Nanobody design against nitrogen regulatory protein PII

An aspartate on a helical face of nitrogen regulatory protein PII from Methanomicrobiales is the landmark of this site, with more acidic side chains nearby. The binder is a 113-residue nanobody. All structures and outcomes here come from computer prediction, and none is measured.

Target sequence: MKTLKLVRALFPPDKITIITAALEENGFFRMLFTPVEGTAKRHSSSFFACRSFRDSNLLPWIQLEMVVDYSRTDELISTLMDTCQARGIDIHIHILPVEKAIFPGNGEIPDDSLAGGSSGITV

Starting nanobody: QVQLQESGGGLVQAGGSLRLSCAASGNLSSIPRIGWYRQAPGKEREFVAAINNRGVTNYADSVKGRFTISRDNAKNTVYLQMNSLKPEDTAVYYCASHARKYWGQGTQVTVSS

Here is the predicted structure of the unmutated complex.
Amino acid sequence: MKTLKLVRALFPPDKITIITAALEENGFFRMLFTPVEGTAKRHSSSFFACRSFRDSNLLPWIQLEMVVDYSRTDELISTLMDTCQARGIDIHIHILPVEKAIFPGNGEIPDDSLAGGSSGITV
Amino acid sequence: QVQLQESGGGLVQAGGSLRLSCAASGNLSSIPRIGWYRQAPGKEREFVAAINNRGVTNYADSVKGRFTISRDNAKNTVYLQMNSLKPEDTAVYYCASHARKYWGQGTQVTVSS
């Protein structure tokens, strides 16, 4: 049974191209992106201390998610950190266990369905 | 567990070259990615270069074209060839693996003008 991790990264939306390019260059594919909103420390305002919940009090972020085998998790983390430090990109990384991942068919996870799989994305 | 040991630092004139070595105690071929980082006095540790076990390299913009990272799995060693050195390259250079979990003790590089 594969030990799987969900690598979740949060970063400013204008950095998606730079981060995606670095990940693909290092053999990571099958990225899932979710636009999100939240508070950030680079502004003095707080989500809960703001005058209104209208868009002026929330900042946009991109939530990137990748499911990888644990054996590639450190490589993925260091690729993200090095790319972002070199360019001053604000990034937050969470590592979550994946109890089970299921695909239609045999119920096993094909290696090519993982972000760091051997074959990459098939069209 | 991985132990890393840097060597090859020293004093060099601007425009000169040095080659740093990072020796790994275990099987280097089982380490997916290893990198070089540097810390100048009064500054935060910054990324320099990294190489994965497929030979893909990454460089900080400040060193691209002057530095070359390579790995020799038979010798369990990662190298950083530093050419056209500048005084701003003066720092303690560290190698690290496993998402910056394991670090060497560092090697001093001093570039005089």
């Amino acid at each position: 049974m594969k030990t799987l991790k969900l690598v979740r990264a949060l970063f400013p939306p204008d950095k998606i191209t730079i981060i995606t390019a670095a990940l693909e260059e290092n053999g990571f594919f099958r990225m899932l992106f979710t636009p999100v909103e939240g508070t950030a420390k680079r502004h003095s305002s707080s989500f809960f201390a703001c005058r209104s919940f209208r868009d002026s009090n929330l900042l946009p972020w991109i939530q990137l998610e990748m499911v990888v085998d644990y054996s590639r998790t450190d490589e993925l983390i260091s690729t993200l950190m090095d790319t972002c430090q070199a360019r001053g990109i604000d990034i937050h990384i969470h590592i979550l266990p994946v109890e089970k991942a299921i695909f239609p068919g045999n119920g096993e996870i094909p290696d090519d369905s993982l972000a760091g799989g051997s074959s990459g994305i098939t069209v | 567990q991985v132990q890393l040991q840097e060597s090859g630092g020293g004093l060099v004139q601007a425009g000169g070259s040095l080659r740093l070595s990072c020796a790994a105690s275990g099987n280097l071929s089982s380490i997916p990615r290893i990198g070089w980082y540097r810390q100048a006095p009064g500054k935060e540790r910054e990324f320099v270069a990294a190489i994965n076990n497929r030979g893909v390299t990454n460089y900080a913009d400040s060193v691209k074209g002057r530095f070359t990272i390579s790995r020799d799995n038979a010798k369990n060693t990662v190298y950083l060839q530093m050419n056209s050195l500048k005084p701003e390259d003066t720092a303690v250079y560290y190698c690290a693996s496993h998402a910056r979990k394991y670090w060497g003790q560092g090697t001093q590089v001093t570039v005089s003008s």

Numbering is sequential along each chain rather than by an antibody scheme. At the start, the aspartate, target D82, touches binder R33, Y37, F47 and R100. CDR2 lies against target E25, N26 and E75, while CDR3 reaches target D74, I77, M81 and Q85. Each step changes the current lead, initially the starting nanobody, and is compared with it.

Step 1. R100N in CDR3 gives a binder predicted to bind much more strongly. The arginine lay against target M81, formed a salt bridge with D82 and hydrogen-bonded to Q85, whereas the asparagine only grazes M81. The nanobody repositions: its framework residues Y37 and F47 now meet target Q85, Y37 with a hydrogen bond, and binder R33 loses its hydrogen bonds to target S78. The shorter side chain may make room for the framework to settle against the helix. R100N is carried forward.

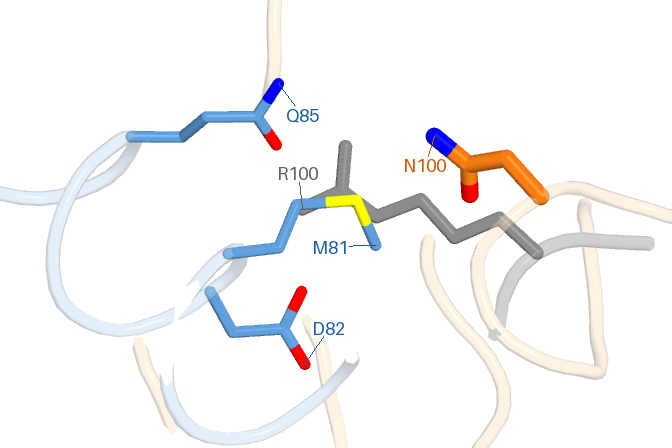
R100N beside target M81, D82 and Q85, with the old side chain gray, the new one orange and target residues blue. Here and below, any dashes link polar atoms that lie close in one sampled model; only those that persist from model to model count as bonds in the text.

Step 2. After A99S and N100L in CDR3, the binder is expected to hold on far more loosely than the current lead. The alanine touched target I77 and M81 and bonded to S78 through its backbone; the serine rests on D74, and the leucine only brushes S78. The pose moves, and binder Y37 trades target Q85 for D82. Neither change can be blamed alone, and both are dropped.

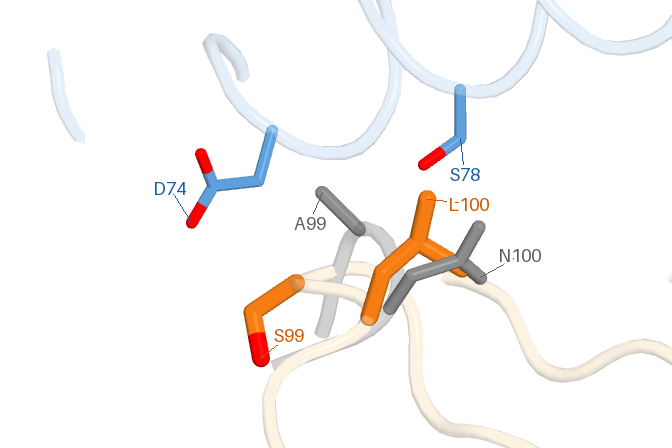
A99S and N100L near target D74 and S78, with the old binder overlaid on the new pose.

Step 3. P32Y in CDR1 is neutral for predicted binding. Tyrosine lies against target E75 as proline did, so the larger ring finds no new partner. Binder R54 loses its salt bridge to E75 without evident cost. The current lead stays.

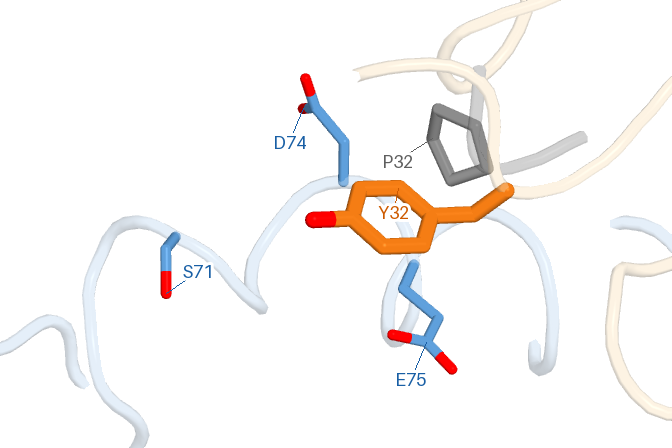
P32Y near target S71, D74 and E75.

Step 4. Once V56T and N58M enter CDR2, the modelled interaction weakens sharply. Threonine keeps the valine's contact with target E25. Methionine lies on target D82 and T83 but cannot replace the asparagine's hydrogen bond to R87, and binder Y37 again leaves target Q85. These lost polar contacts are plausible causes, though the two changes are not separated. Both are discarded.

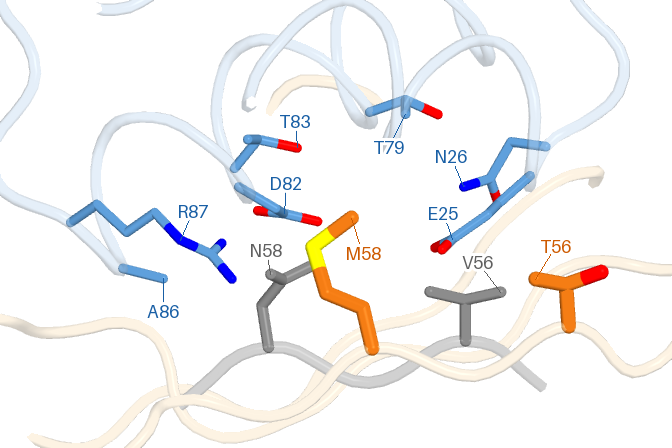
V56T and N58M among target E25, N26, D82, T83 and R87.

Step 5. Here V56R and Y59V in CDR2 raise predicted binding. Arginine retains the contact with target E25 and adds a hydrogen bond to its backbone, while position 59 only skims A86 before and after. Binder D61 gains a backbone-to-backbone hydrogen bond with target A86, and binder A99 and K101 settle against target D74. A positive side chain is a reasonable fit for this acidic edge, but the credit belongs to the pair. Both join R100N in the current lead.

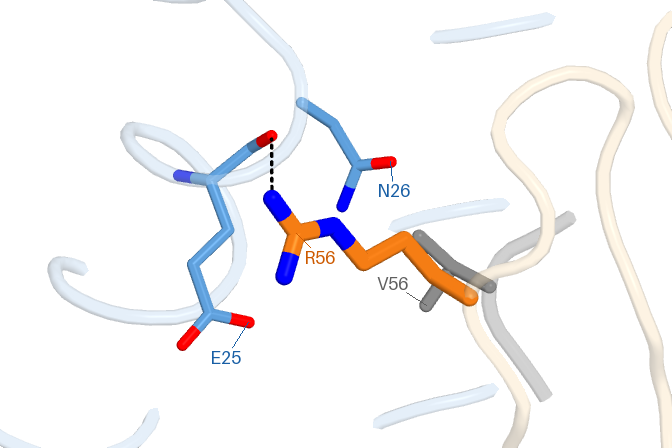
V56R beside target E25 and N26.

Step 6. With R54N in CDR2, the binder is predicted to bind much more weakly. The arginine lay on target N26, hydrogen-bonded to its backbone and paired with E75, despite the like charge of nearby R72. Asparagine, probably too short to span this gap, makes no lasting contact. The pose shifts, and binder H98 and K101 leave target D74. R54 is retained.

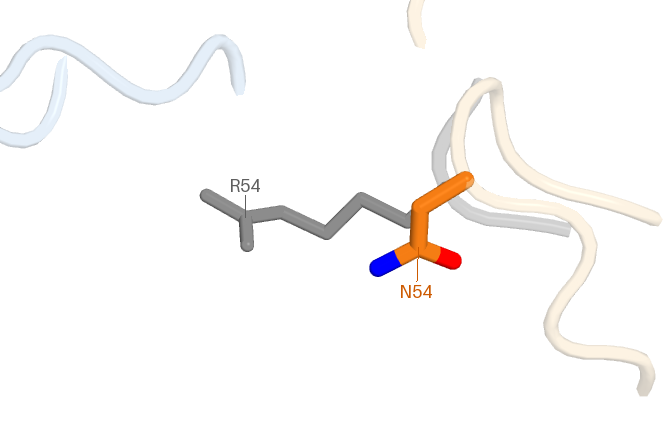
R54N, with the old binder overlaid on the new pose.

Step 7. After R56S in CDR2 and A99Y in CDR3, the modelled grip is looser. Serine barely reaches target E25 and N26, giving up the arginine's backbone bond. Tyrosine adds contact with target M81, but the bond from position 99 to S78 disappears, as does the salt bridge from binder K101 to target D74. The ring may displace CDR3, although the serine could also contribute. Neither is kept.

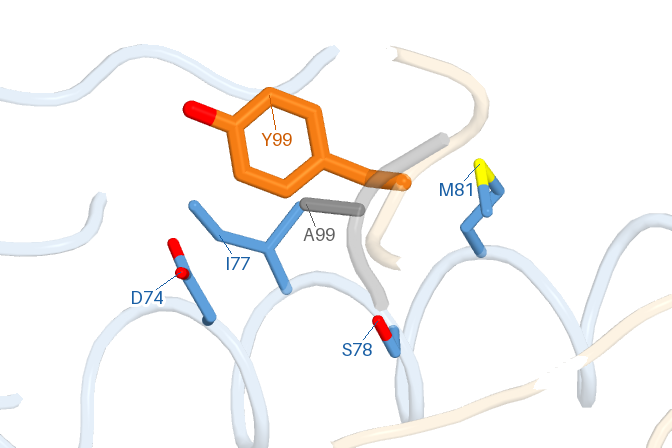
A99Y among target D74, I77, S78 and M81.

Step 8. K101Y in CDR3 is a heavy loss for predicted binding. The lysine lay against target D74 and formed a salt bridge with it, which a neutral ring cannot do. The variant has no reliable pose, so it is unclear whether lost charge or added bulk matters more. K101 stays.

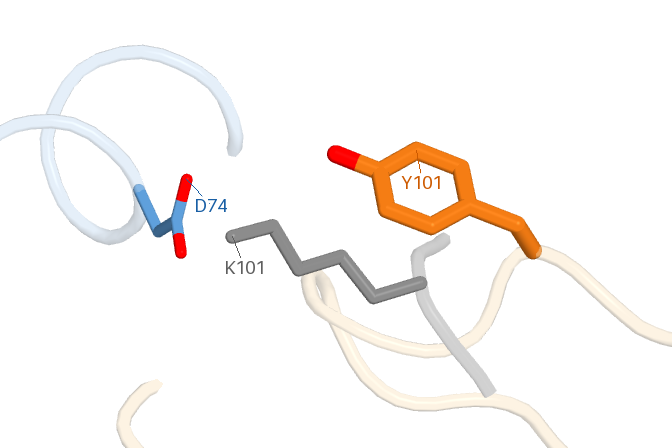
K101Y near target D74, with the variant overlaid on the earlier pose.

Step 9. Once R56H is introduced in CDR2, the predicted interaction is essentially unaltered. Histidine still touches target E25 and hydrogen-bonds to N26 in place of the E25 backbone. One polar contact seems able to stand in for another, without a full positive charge. The current lead keeps R56.

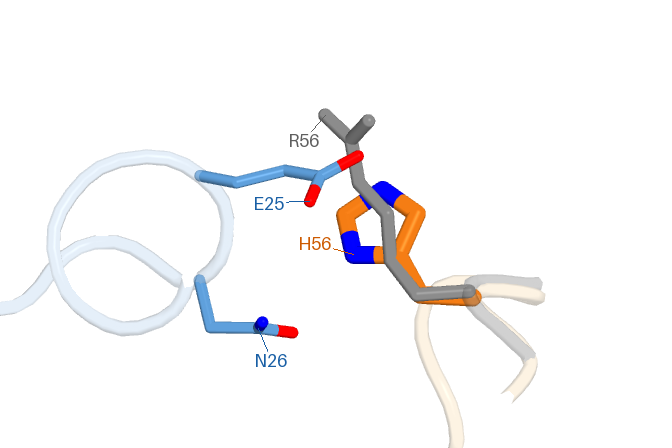
R56H beside target E25 and N26.

Step 10. Here N58K in CDR2 greatly lowers predicted binding. The asparagine sat against target D82 and hydrogen-bonded to R87. The lysine variant cannot be placed with confidence, but a longer, positive side chain would plausibly fit poorly beside that arginine, even with D82 close by. The change is dropped.

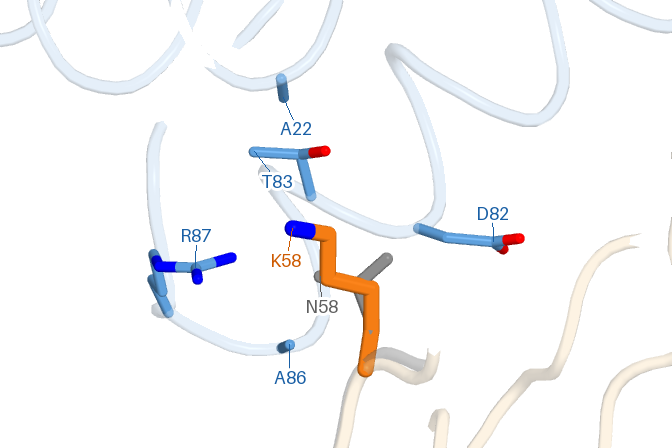
N58K near target D82, T83, A86 and R87, with the variant overlaid on the earlier pose.

Step 11. R56P with N58L in CDR2 yields a binder computed to bind far more weakly. Proline touches target E25 without the arginine's hydrogen bond. Leucine covers target D82, T83 and A86 but has no bond to R87, and binder Y37 swaps target Q85 for D82. As in step 4, nonpolar contact at 58 does not appear to make up for the losses, though proline may also strain the loop. Both are set aside.

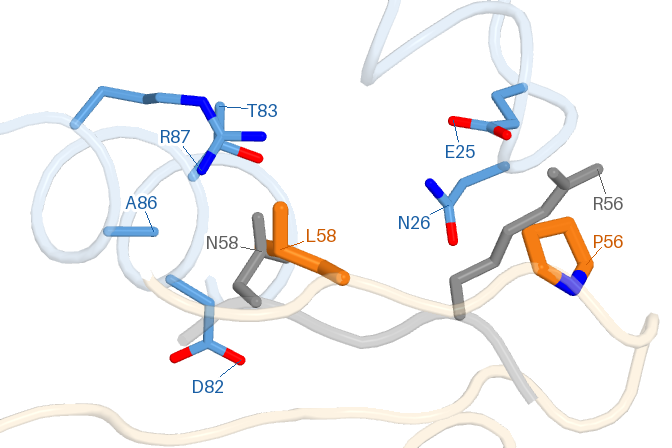
R56P and N58L among target E25, N26, D82, T83, A86 and R87.

Step 12. After N100W in CDR3, the binder is expected to hold on much more loosely. The asparagine hardly touched target M81, so there is little direct contact to lose, yet the tryptophan variant has no dependable pose. Together with step 1, this suggests there is little room for a large side chain. N100 remains.

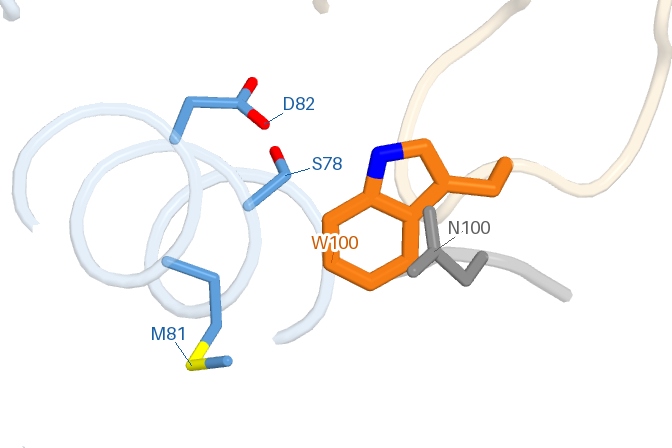
N100W near target S78, M81 and D82.

Step 13. N53S with R56T in CDR2 is neutral for modelled binding. Position 53 gives up only a faint contact with target E75. Threonine leaves target E25 and hydrogen-bonds to N26, as histidine did, again suggesting that position 56 has more than one useful partner. The current lead stands.

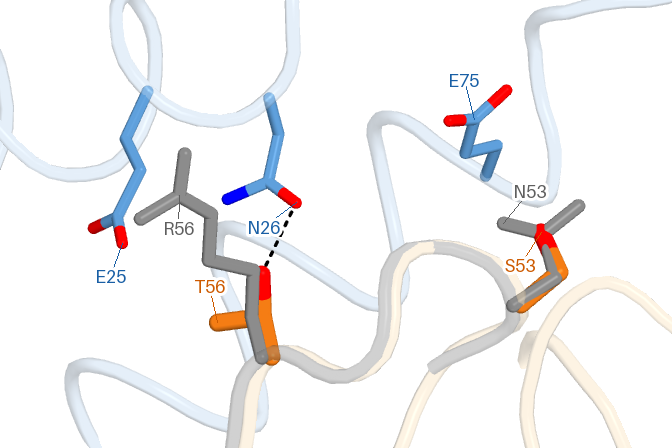
N53S and R56T near target E25, N26 and E75.

Step 14. Once R33H is introduced in CDR1, the predicted interaction weakens. Histidine still touches target S78, but its link to D82 is a hydrogen bond where arginine made a salt bridge. Binder A99 also loses its backbone bond to S78, and binder H98 and K101 pack less against target D74. A long, charged side chain probably suits the aspartate better, and R33 is kept.

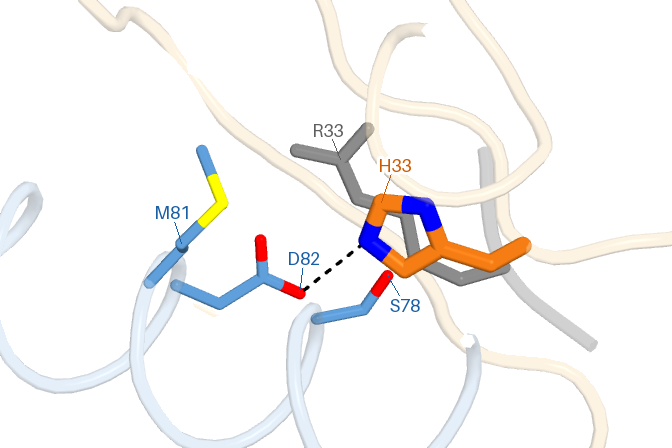
R33H beside target S78, M81 and D82.

Step 15. Here P32V in CDR1 keeps predicted binding steady. Proline only grazed target E75 and valine makes no lasting contact, while binder N53 gains a hydrogen bond to E75. The salt bridge from binder K101 to target D74 disappears at no net cost, so losing that bond may not fully explain step 8. The change is not carried forward.

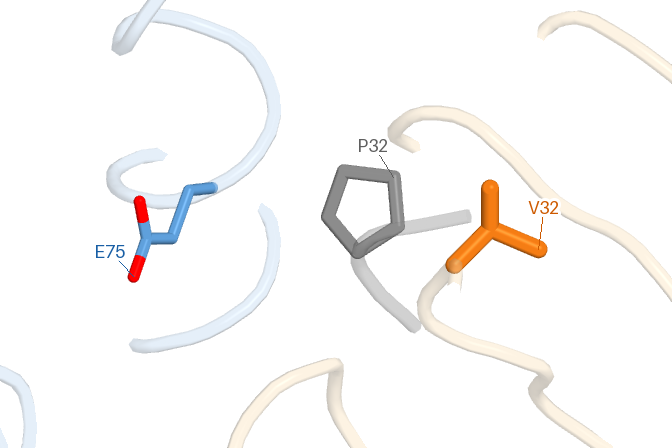
P32V near target E75.

Step 16. With N52T and N58A in CDR2, the binder is predicted to bind far more weakly. The asparagines hydrogen-bonded to target N26 and R87 respectively, and the variant has no trustworthy pose. Removing both amides may unseat CDR2, but their shares of the loss are unknown. Both asparagines stay.

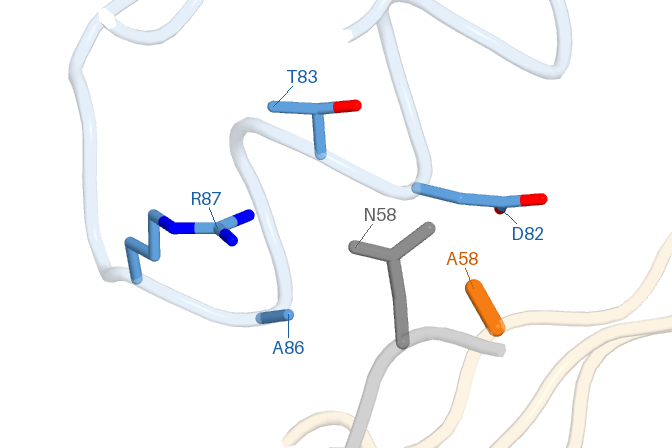
N58A near target D82, T83, A86 and R87.

Step 17. After R54K and N58H in CDR2, the computed hold on the target loosens. Lysine preserves the bond to the backbone of target N26 and the salt bridge to E75, though it no longer packs against N26. Histidine lies on target D82 and T83 without bonding to R87. Binder R56 gains a salt bridge to target E25, while CDR3 loses packing on D74. The missing R87 bond fits earlier results, but the lysine may share the blame. Neither is adopted.

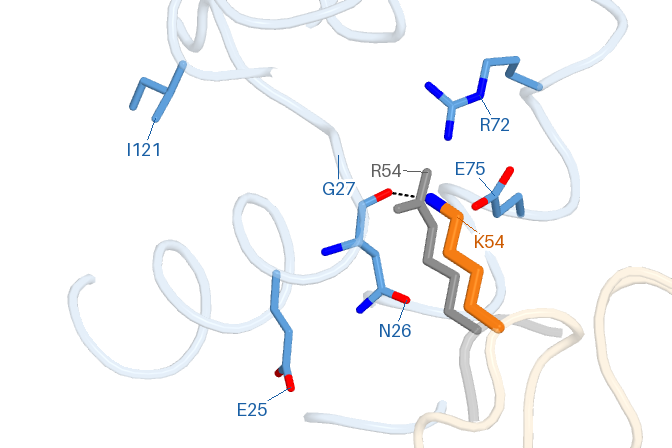
R54K among target E25, N26, R72 and E75.

Step 18. A99D in CDR3 is a large setback for predicted binding. Alanine nestled against target D74 and I77, with its backbone bonded to S78; aspartate holds none of these contacts. Binder H98 gains a hydrogen bond to target D74, but binder K101 loses its salt bridge there. Repulsion between the two aspartates is a likely cause. A99 is retained.

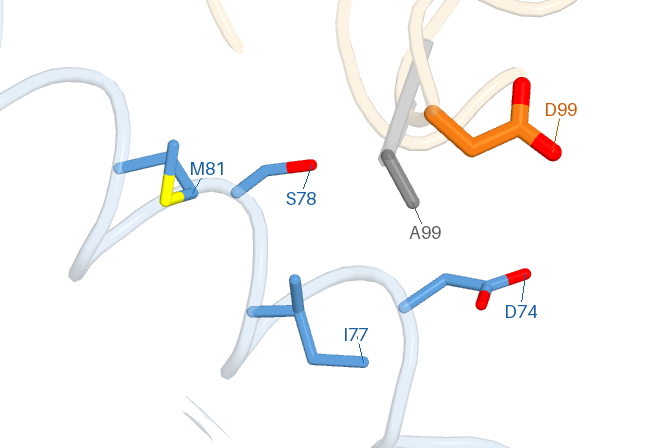
A99D among target D74, I77, S78 and M81.

The best design overall comes from step 5 and carries R100N, V56R and Y59V. It is predicted to bind much more strongly than the start, with a confidently modelled interface.

Final nanobody: QVQLQESGGGLVQAGGSLRLSCAASGNLSSIPRIGWYRQAPGKEREFVAAINNRGRTNVADSVKGRFTISRDNAKNTVYLQMNSLKPEDTAVYYCASHANKYWGQGTQVTVSS

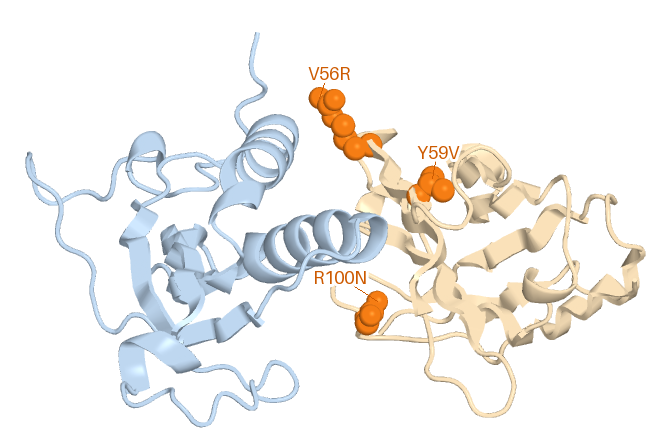
The whole final complex, with the target pale blue, the binder pale orange and side chains that differ from the start as orange spheres.

Against this target, the predictions favor long, positive side chains facing the acidic residues: binder R33 at target D82, R54 at E75 and the N26 backbone, and K101 at D74. They also favor asparagine at binder 58, between target D82 and R87. Every variant replacing it fares worse, although only lysine is tried alone. Binder N52 bonds to target N26 but is never changed by itself.

In CDR3, the preferred side chains are compact, with alanine at 99 and asparagine at 100. These go with a pose in which binder Y37 and F47 meet target Q85 and binder A50 rests on target D82. Binder 56 accepts arginine, histidine or threonine when it can hydrogen-bond to target E25 or N26, and binder 32 tolerates quite different shapes. The predictions argue against negative charge at 99, bulk at 100, tyrosine at 101, a short neutral residue at 54, and trading the hydrogen bond at 58 for nonpolar contact.